Binding the DUF1353 domain-containing protein from Alteromonadales

Target, the DUF1353 domain-containing protein: MKSKIHITYDENSRLFVLTKPFVTPELTLPIGMKSDGFSSPWFTRWYVSRVDTGWAAAWVHDHCYQNAIKTKAWADLLFYKNLRRCKVKKLKARHMYLGVKYFGKGKY

Starting minibinder: QEEREAARELSAEIVREILRELRRLSRKFRALGREFDEFVLAEIREQVDAARRGDVAAGRQALRFLRDIGEAVEEAEDEDD

A model of the two together, with the target as the first chain:
Amino acid sequence: MKSKIHITYDENSRLFVLTKPFVTPELTLPIGMKSDGFSSPWFTRWYVSRVDTGWAAAWVHDHCYQNAIKTKAWADLLFYKNLRRCKVKKLKARHMYLGVKYFGKGKY
Amino acid sequence: QEEREAARELSAEIVREILRELRRLSRKFRALGREFDEFVLAEIREQVDAARRGDVAAGRQALRFLRDIGEAVEEAEDEDD
Repeated sequence: MKSKIHITYDENSRLFVLTKPFVTPELTLPIGMKSDGFSSPWFTRWYVSRVDTGWAAAWVHDHCYQNAIKTKAWADLLFYKNLRRCKVKKLKARHMYLGVKYFGKGKY
Repeated sequence: QEEREAARELSAEIVREILRELRRLSRKFRALGREFDEFVLAEIREQVDAARRGDVAAGRQALRFLRDIGEAVEEAEDEDD
């Protein structure tokens, strides 16, 4: 992904909040979207930090899970694709994708 | 009661299979000069604990995950060759 994600931390809610819409080829994340730390899948939090190039992929995936976008399978595959767009190494991206495939839980 | 004992036996077998796969994958990671990810191990430990309590589905899910990780590791070996 070429564009940068723009977020701020809200100390009251302890959530990150999008300060600008985040546009990707498949989805646009709305301004004001909140993320509460990737309660599932937990390990993407550890591999993707706010300074890691893969964090944008995690935000898109969390958006899918919060809103039941299309299907879980679709969202999980999009996560892999976005990680690769973010230059996450192939084996690491496969690890993260398999983690959400098997242990990820969204509103689906 | 007989069904409960059968479920425990099935869960125990699944746990043994998970541990065998973990040992196999740990050897493959070491051969690649890599460490098995500690957060993946923590997740598998949680699934093994659930399987020991009789949650067969958790055990089967963990086993499928480990087999798919094995496929990804083998793809990486082929790319390095």

All structures and outcomes below were computed rather than measured, and real binding may differ.

In the first round, I69V, E75K and E79R yielded a binder predicted to grip the target less firmly than the starting design. Binder I69 had rested against target H95 and L98, while E75 and E79 formed salt bridges with target R94 and K90. The variant could not be placed reliably. Reversing those charges plausibly turned attraction into repulsion, although the smaller valine may have contributed.

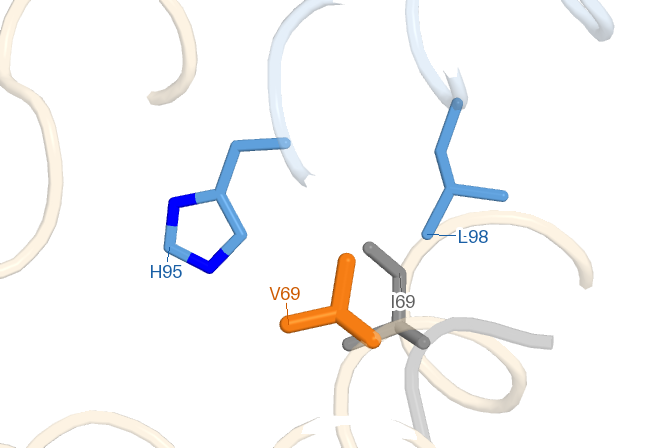
I69V beside target H95 and L98, with the old side chain gray, the new one orange and target residues blue. Dashes in these pictures mark polar contacts in a single prediction; the text counts only contacts that most of the models share.

The binder bearing D37L and R64K was predicted to engage the target less tightly than the working design, still the starting sequence. Binder D37, in a loop, had no lasting contact, while R64 in helix 3 lay against target Y102. Lysine lacks arginine's flat group for stacking on rings, but with no dependable pose, neither substitution could be singled out.

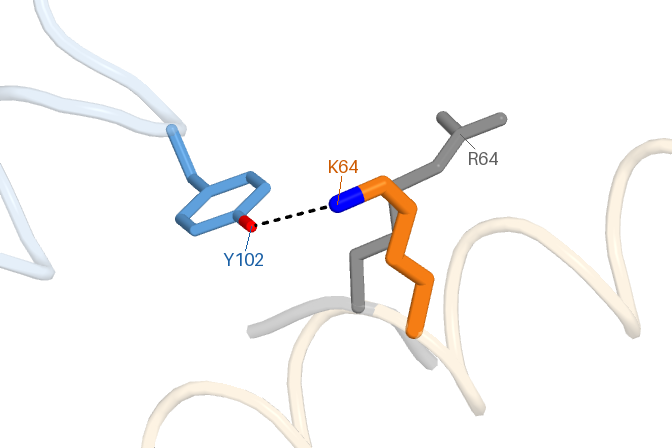
R64K beside target Y102.

D68F was likely a setback. Binder D68 in helix 3 had touched target L98, hydrogen-bonded to Y102 and formed a salt bridge with K101. Phenylalanine can make neither polar interaction, which may explain why the model found no convincing arrangement.

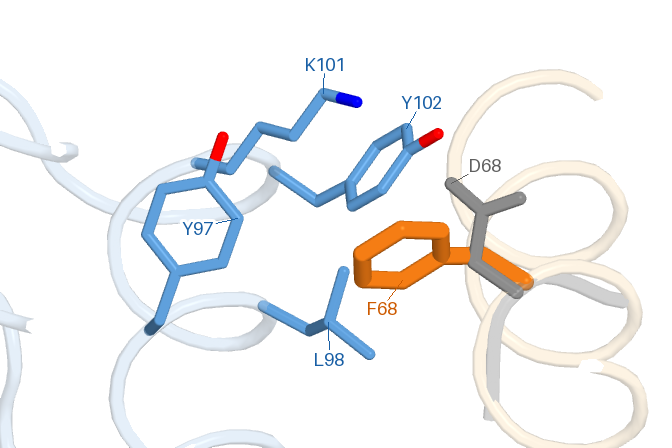
D68F, laid onto the earlier pose, near target L98, K101 and Y102.

With E43F, F65I and D68W, predicted affinity fell. Binder E43 had leaned on target F103, and F65 on L98, Y102 and F103. The variant, whose placement was uncertain, gave up both the ring at 65 and the carboxylate at 68, and either loss might have mattered.

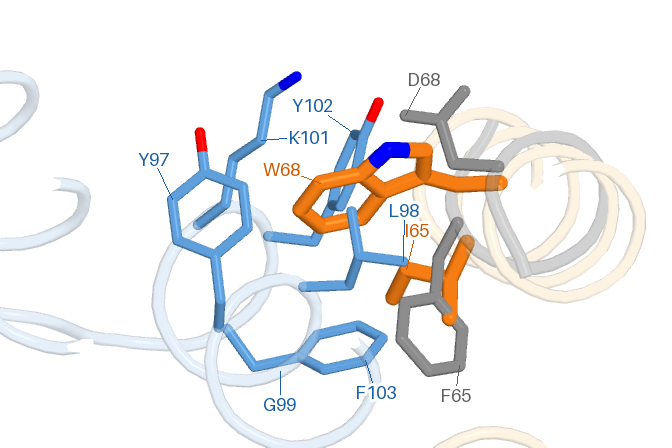
D68W and F65I, laid onto the earlier pose, near target L98, K101, Y102 and F103.

F65V and A76W modified the binder next, and its computed affinity fell. Valine offers less surface than the ring of F65, and tryptophan added bulk where loop residue A76 had only grazed target L91. No trustworthy pose emerged to separate these effects.

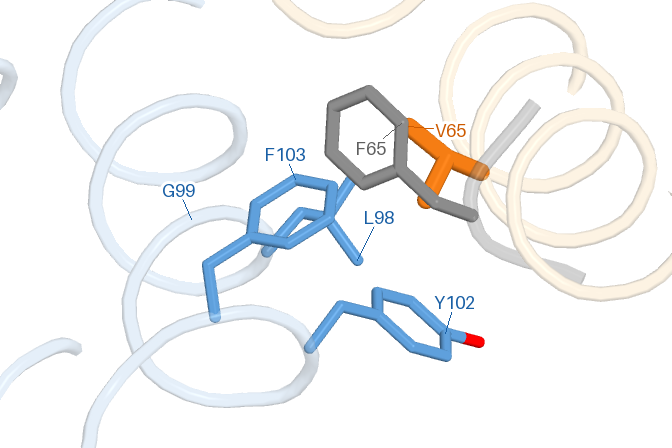
F65V near target L98, Y102 and F103.

I69M yielded a binder predicted to grip more firmly, and it became the working design. In helix 3, methionine kept isoleucine's contact with target H95 but not with L98, while binder F39 gained contact with target R45. A flexible, unbranched side chain may have let the surfaces settle together better.

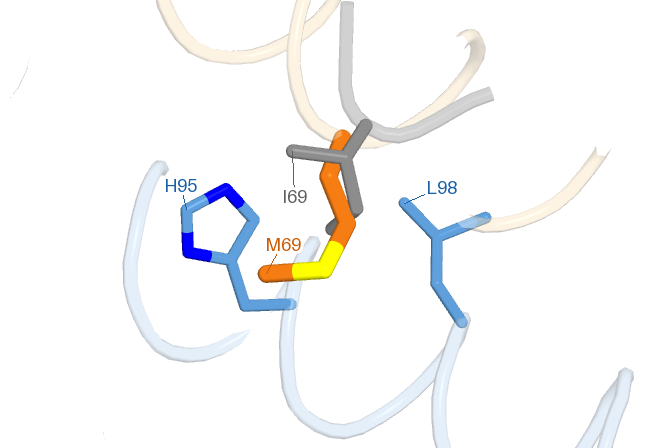
I69M beside target H95 and L98.

The binder bearing F39R, Q61I and D68G was expected to engage less tightly than the working design. Arginine at 39 touched target W42 but brought positive charge close to R45, where phenylalanine had packed. I61 still met target Y102, without glutamine's hydrogen bond to its backbone. G68 lost aspartate's hydrogen bond to Y102 and scarcely reached L98. Any of these could have been costly.

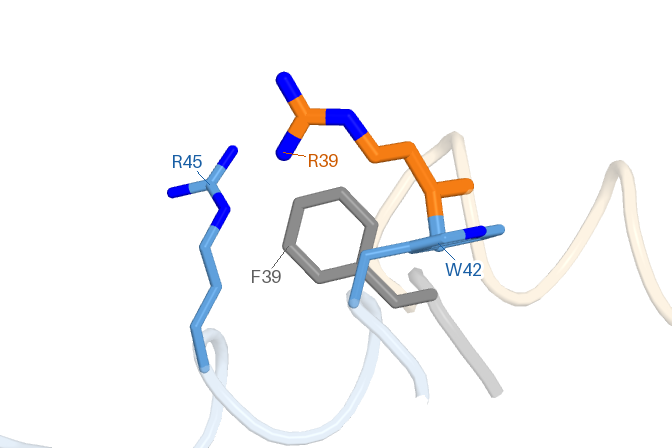
F39R near target W42 and R45.

E43L, R64W and D68V together were likely a large setback. Binder E43 had contacted target F103, R64 had contacted Y102, and D68 had hydrogen-bonded to Y102. The variant had no reliable pose, suggesting that hydrophobic side chains do not automatically suit an aromatic patch.

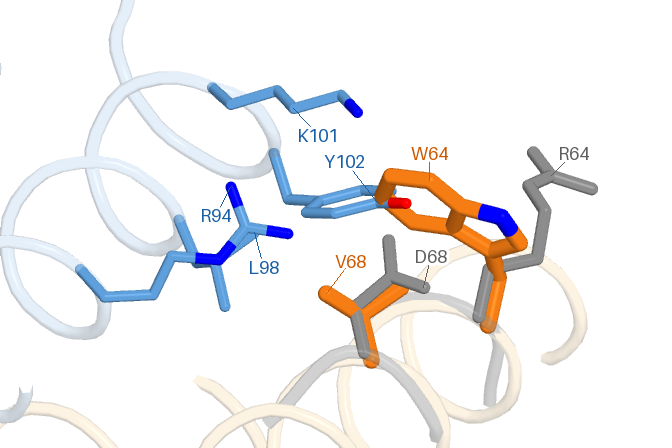
D68V and R64W, laid onto the earlier pose, near target L98, K101 and Y102.

With F65V alone, predicted affinity fell sharply. Binder F65 had spanned target L98, Y102 and F103, and without it the model could not settle on a pose. Short, branched valine probably could not fill that hydrophobic space.

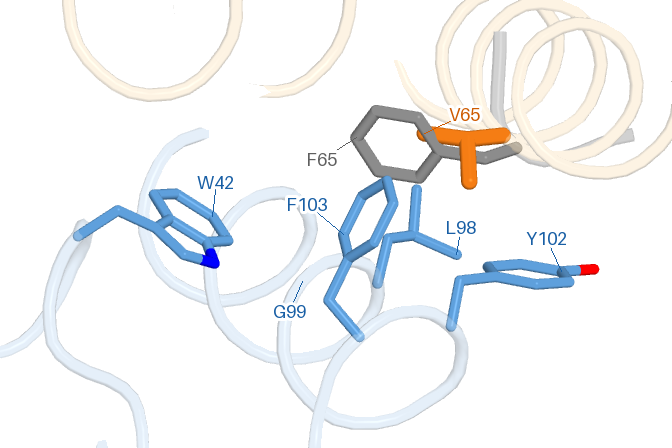
F65V near target L98, Y102 and F103.

F65A was the next substitution, and computed affinity fell. Alanine still touched target Y102 and F103 but lost L98, while binder M69 picked up L98 and I44 picked up F103. Since the smaller alanine fared better than valine, size alone was not the explanation. Its greater comfort in a helix, and help from its neighbors, may have softened the loss.

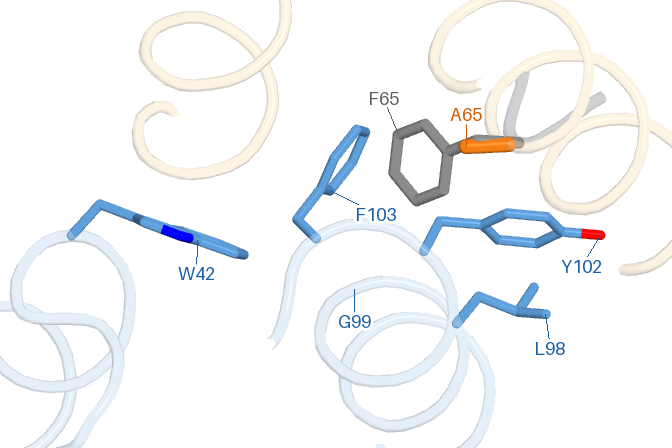
F65A near target L98, Y102 and F103.

E43D and Q61R yielded a binder predicted to grip more firmly, and both were carried forward. The shorter D43 in helix 2 still rested on target F103. R61 gave up glutamine's hydrogen bond to the target Y102 backbone and only brushed Y102 and F103. Binder M69 regained target L98, while F29 lost H95. These contacts did not clearly explain the gain.

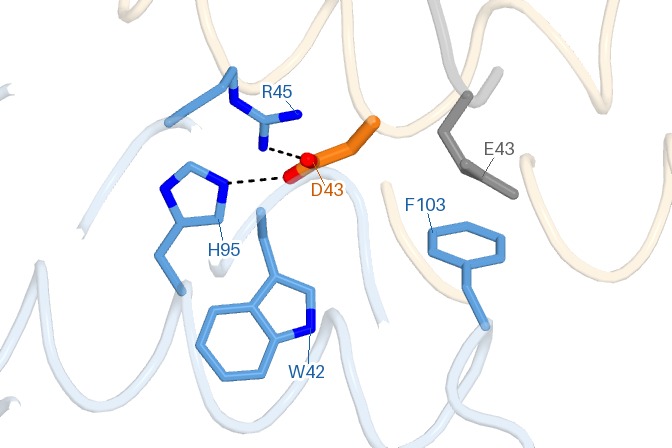
E43D near target W42, R45, H95 and F103.

The binder bearing F39Q, A42D and R64H was predicted to engage more tightly, and it became the working design. Position 39 in helix 2 traded target R45 for H95. D42 came just within reach of R45, where alanine had made no regular contact, and H64 kept arginine's contact with target Y102. In this design, binder D43 hydrogen-bonded to H95. More negative charge may have suited the basic target surface, but no substitution was tested alone.

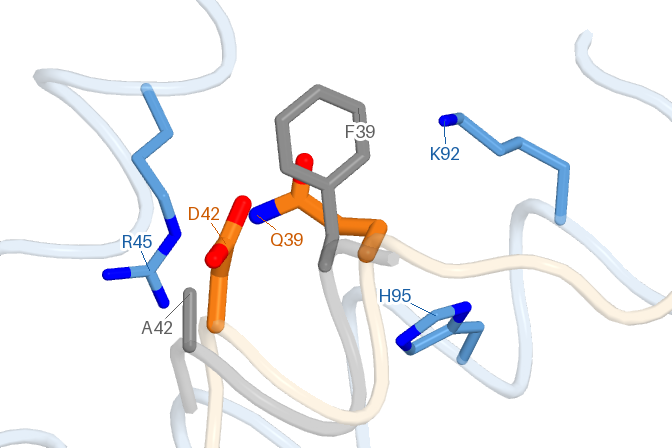
F39Q and A42D near target R45, K92 and H95.

F36I was likely a large setback. Neither side chain at this loop position made lasting contact with the target. However, binder Q39 and D43 both lost their hold on target H95, which V40 now lay against. The phenylalanine may have supported the loop that positions helix 2.

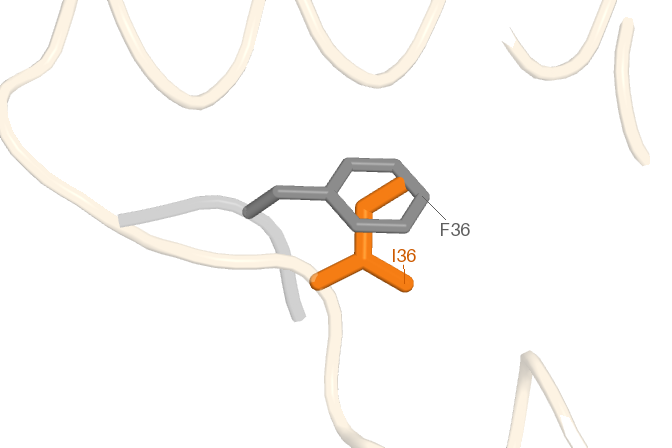
F36I, with no target residue close enough to be drawn.

With V40S, predicted affinity fell steeply. Valine in helix 2 had only skimmed target H95, whereas serine hydrogen-bonded to it, and binder D37 gained contact with target W46. Yet Q39 and D43 again lost H95. The new hydrogen bond apparently did not repay the disturbance to the existing arrangement.

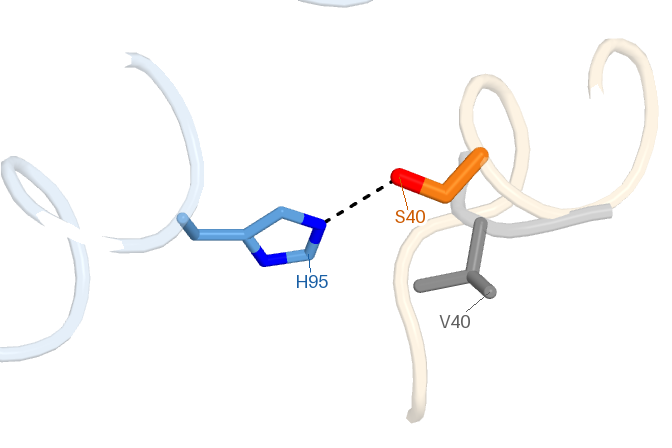
V40S beside target H95, with the old binder laid onto the new pose.

A12R and A76E were introduced together, and computed affinity dropped greatly. Position 12 in helix 1 stayed off the target, and E76 lay against target L91 just as alanine had. A charge beside leucine may have been unfavorable, but the contacts themselves offered no explanation.

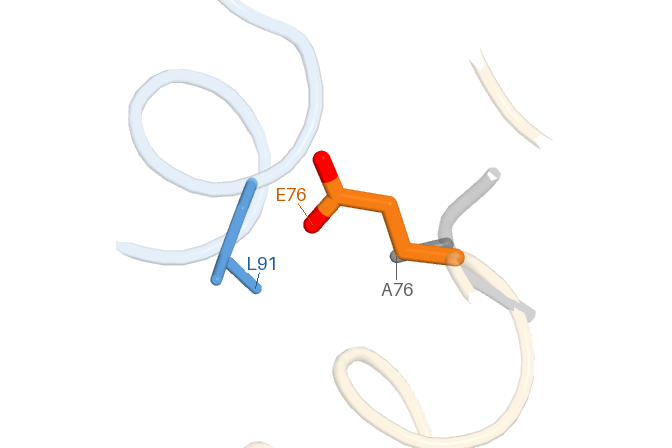
A76E beside target L91.

D43P yielded a binder predicted to grip far less firmly. Proline rested on target W42 and F103 but could not keep aspartate's hydrogen bond to H95. Binder Q39 also lost H95, although V40 gained it and D42 formed a salt bridge with target R45. The missing bond, or proline straining helix 2, probably outweighed those gains.

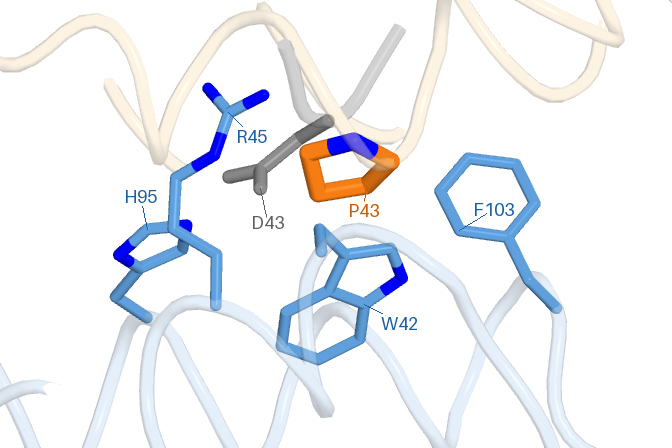
D43P near target W42, R45, H95 and F103.

The binder bearing R20K was expected to engage about as tightly as the working design, which was retained. Neither residue at this helix 1 position held on to the target, and the charge was conserved.

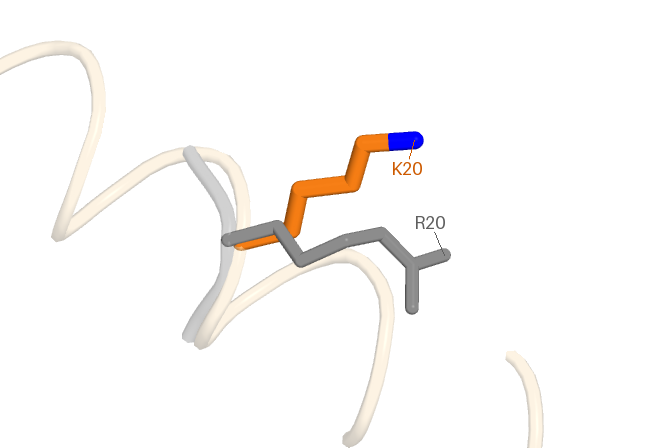
R20K, with no target residue close enough to be drawn.

E17A was likely a setback. This helix 1 position had no regular target contact before or after, and binder D42 even gained a salt bridge with target R45. The contacts did not account for the decline, though lost negative charge or support within the binder might.

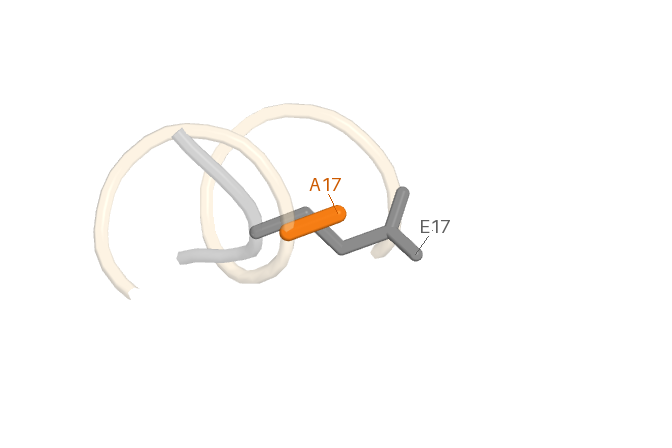
E17A, with no target residue close enough to be drawn.

With E46A, predicted affinity stayed about where it was, and the substitution was not kept. Glutamate in helix 2 had only grazed target P41, so losing that contact apparently cost little.

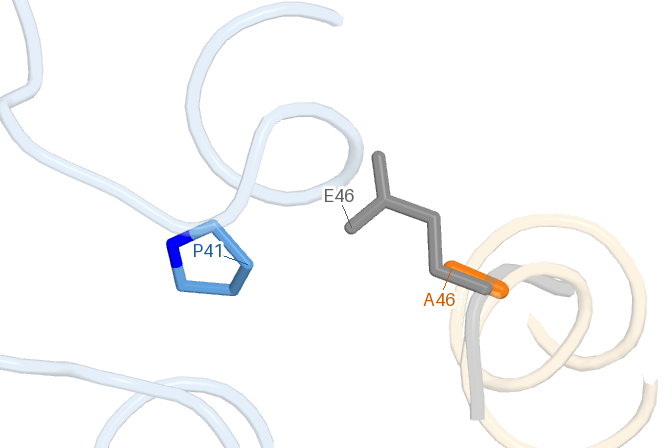
E46A near target P41.

The best design overall carried F39Q, A42D, E43D, Q61R, R64H and I69M. It was predicted to bind far better than the start, with a confidently modelled interface.

Final design: QEEREAARELSAEIVREILRELRRLSRKFRALGREFDEQVLDDIREQVDAARRGDVAAGRRALHFLRDMGEAVEEAEDEDD

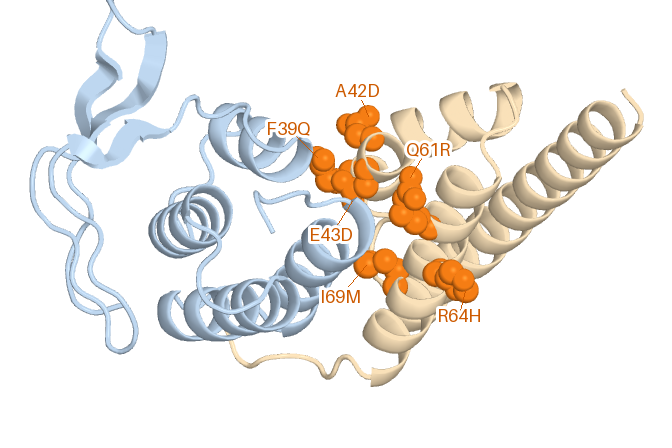
The final complex, with the target pale blue, the binder pale orange and side chains that differ from the start as orange spheres.

The predictions favor a binder that covers the target helix bearing H95, L98, Y102 and F103. At the center, they favor phenylalanine at binder position 65, flexible methionine at 69, and aspartate at 68 to pair with target K101 and Y102. Around these, H64 lies against target Y102, while I44 and Q47 meet F103. The polar binder residues D37, Q39 and D43 gather at target H95, apparently helped by keeping F36 and V40. Farther along, R34, V73 and A76 meet target L91, and acidic E75 and E79 face R94 and K90.

The predictions argue against shrinking binder F65, removing the carboxylate at 68, putting proline at 43 or disturbing the contacts around target H95, and they counsel keeping E17 despite its lack of contact. More tentatively, because these changes came in groups, they disfavor positive charge opposite target R45, K90 or R94, and bulk or charge at binder position 76.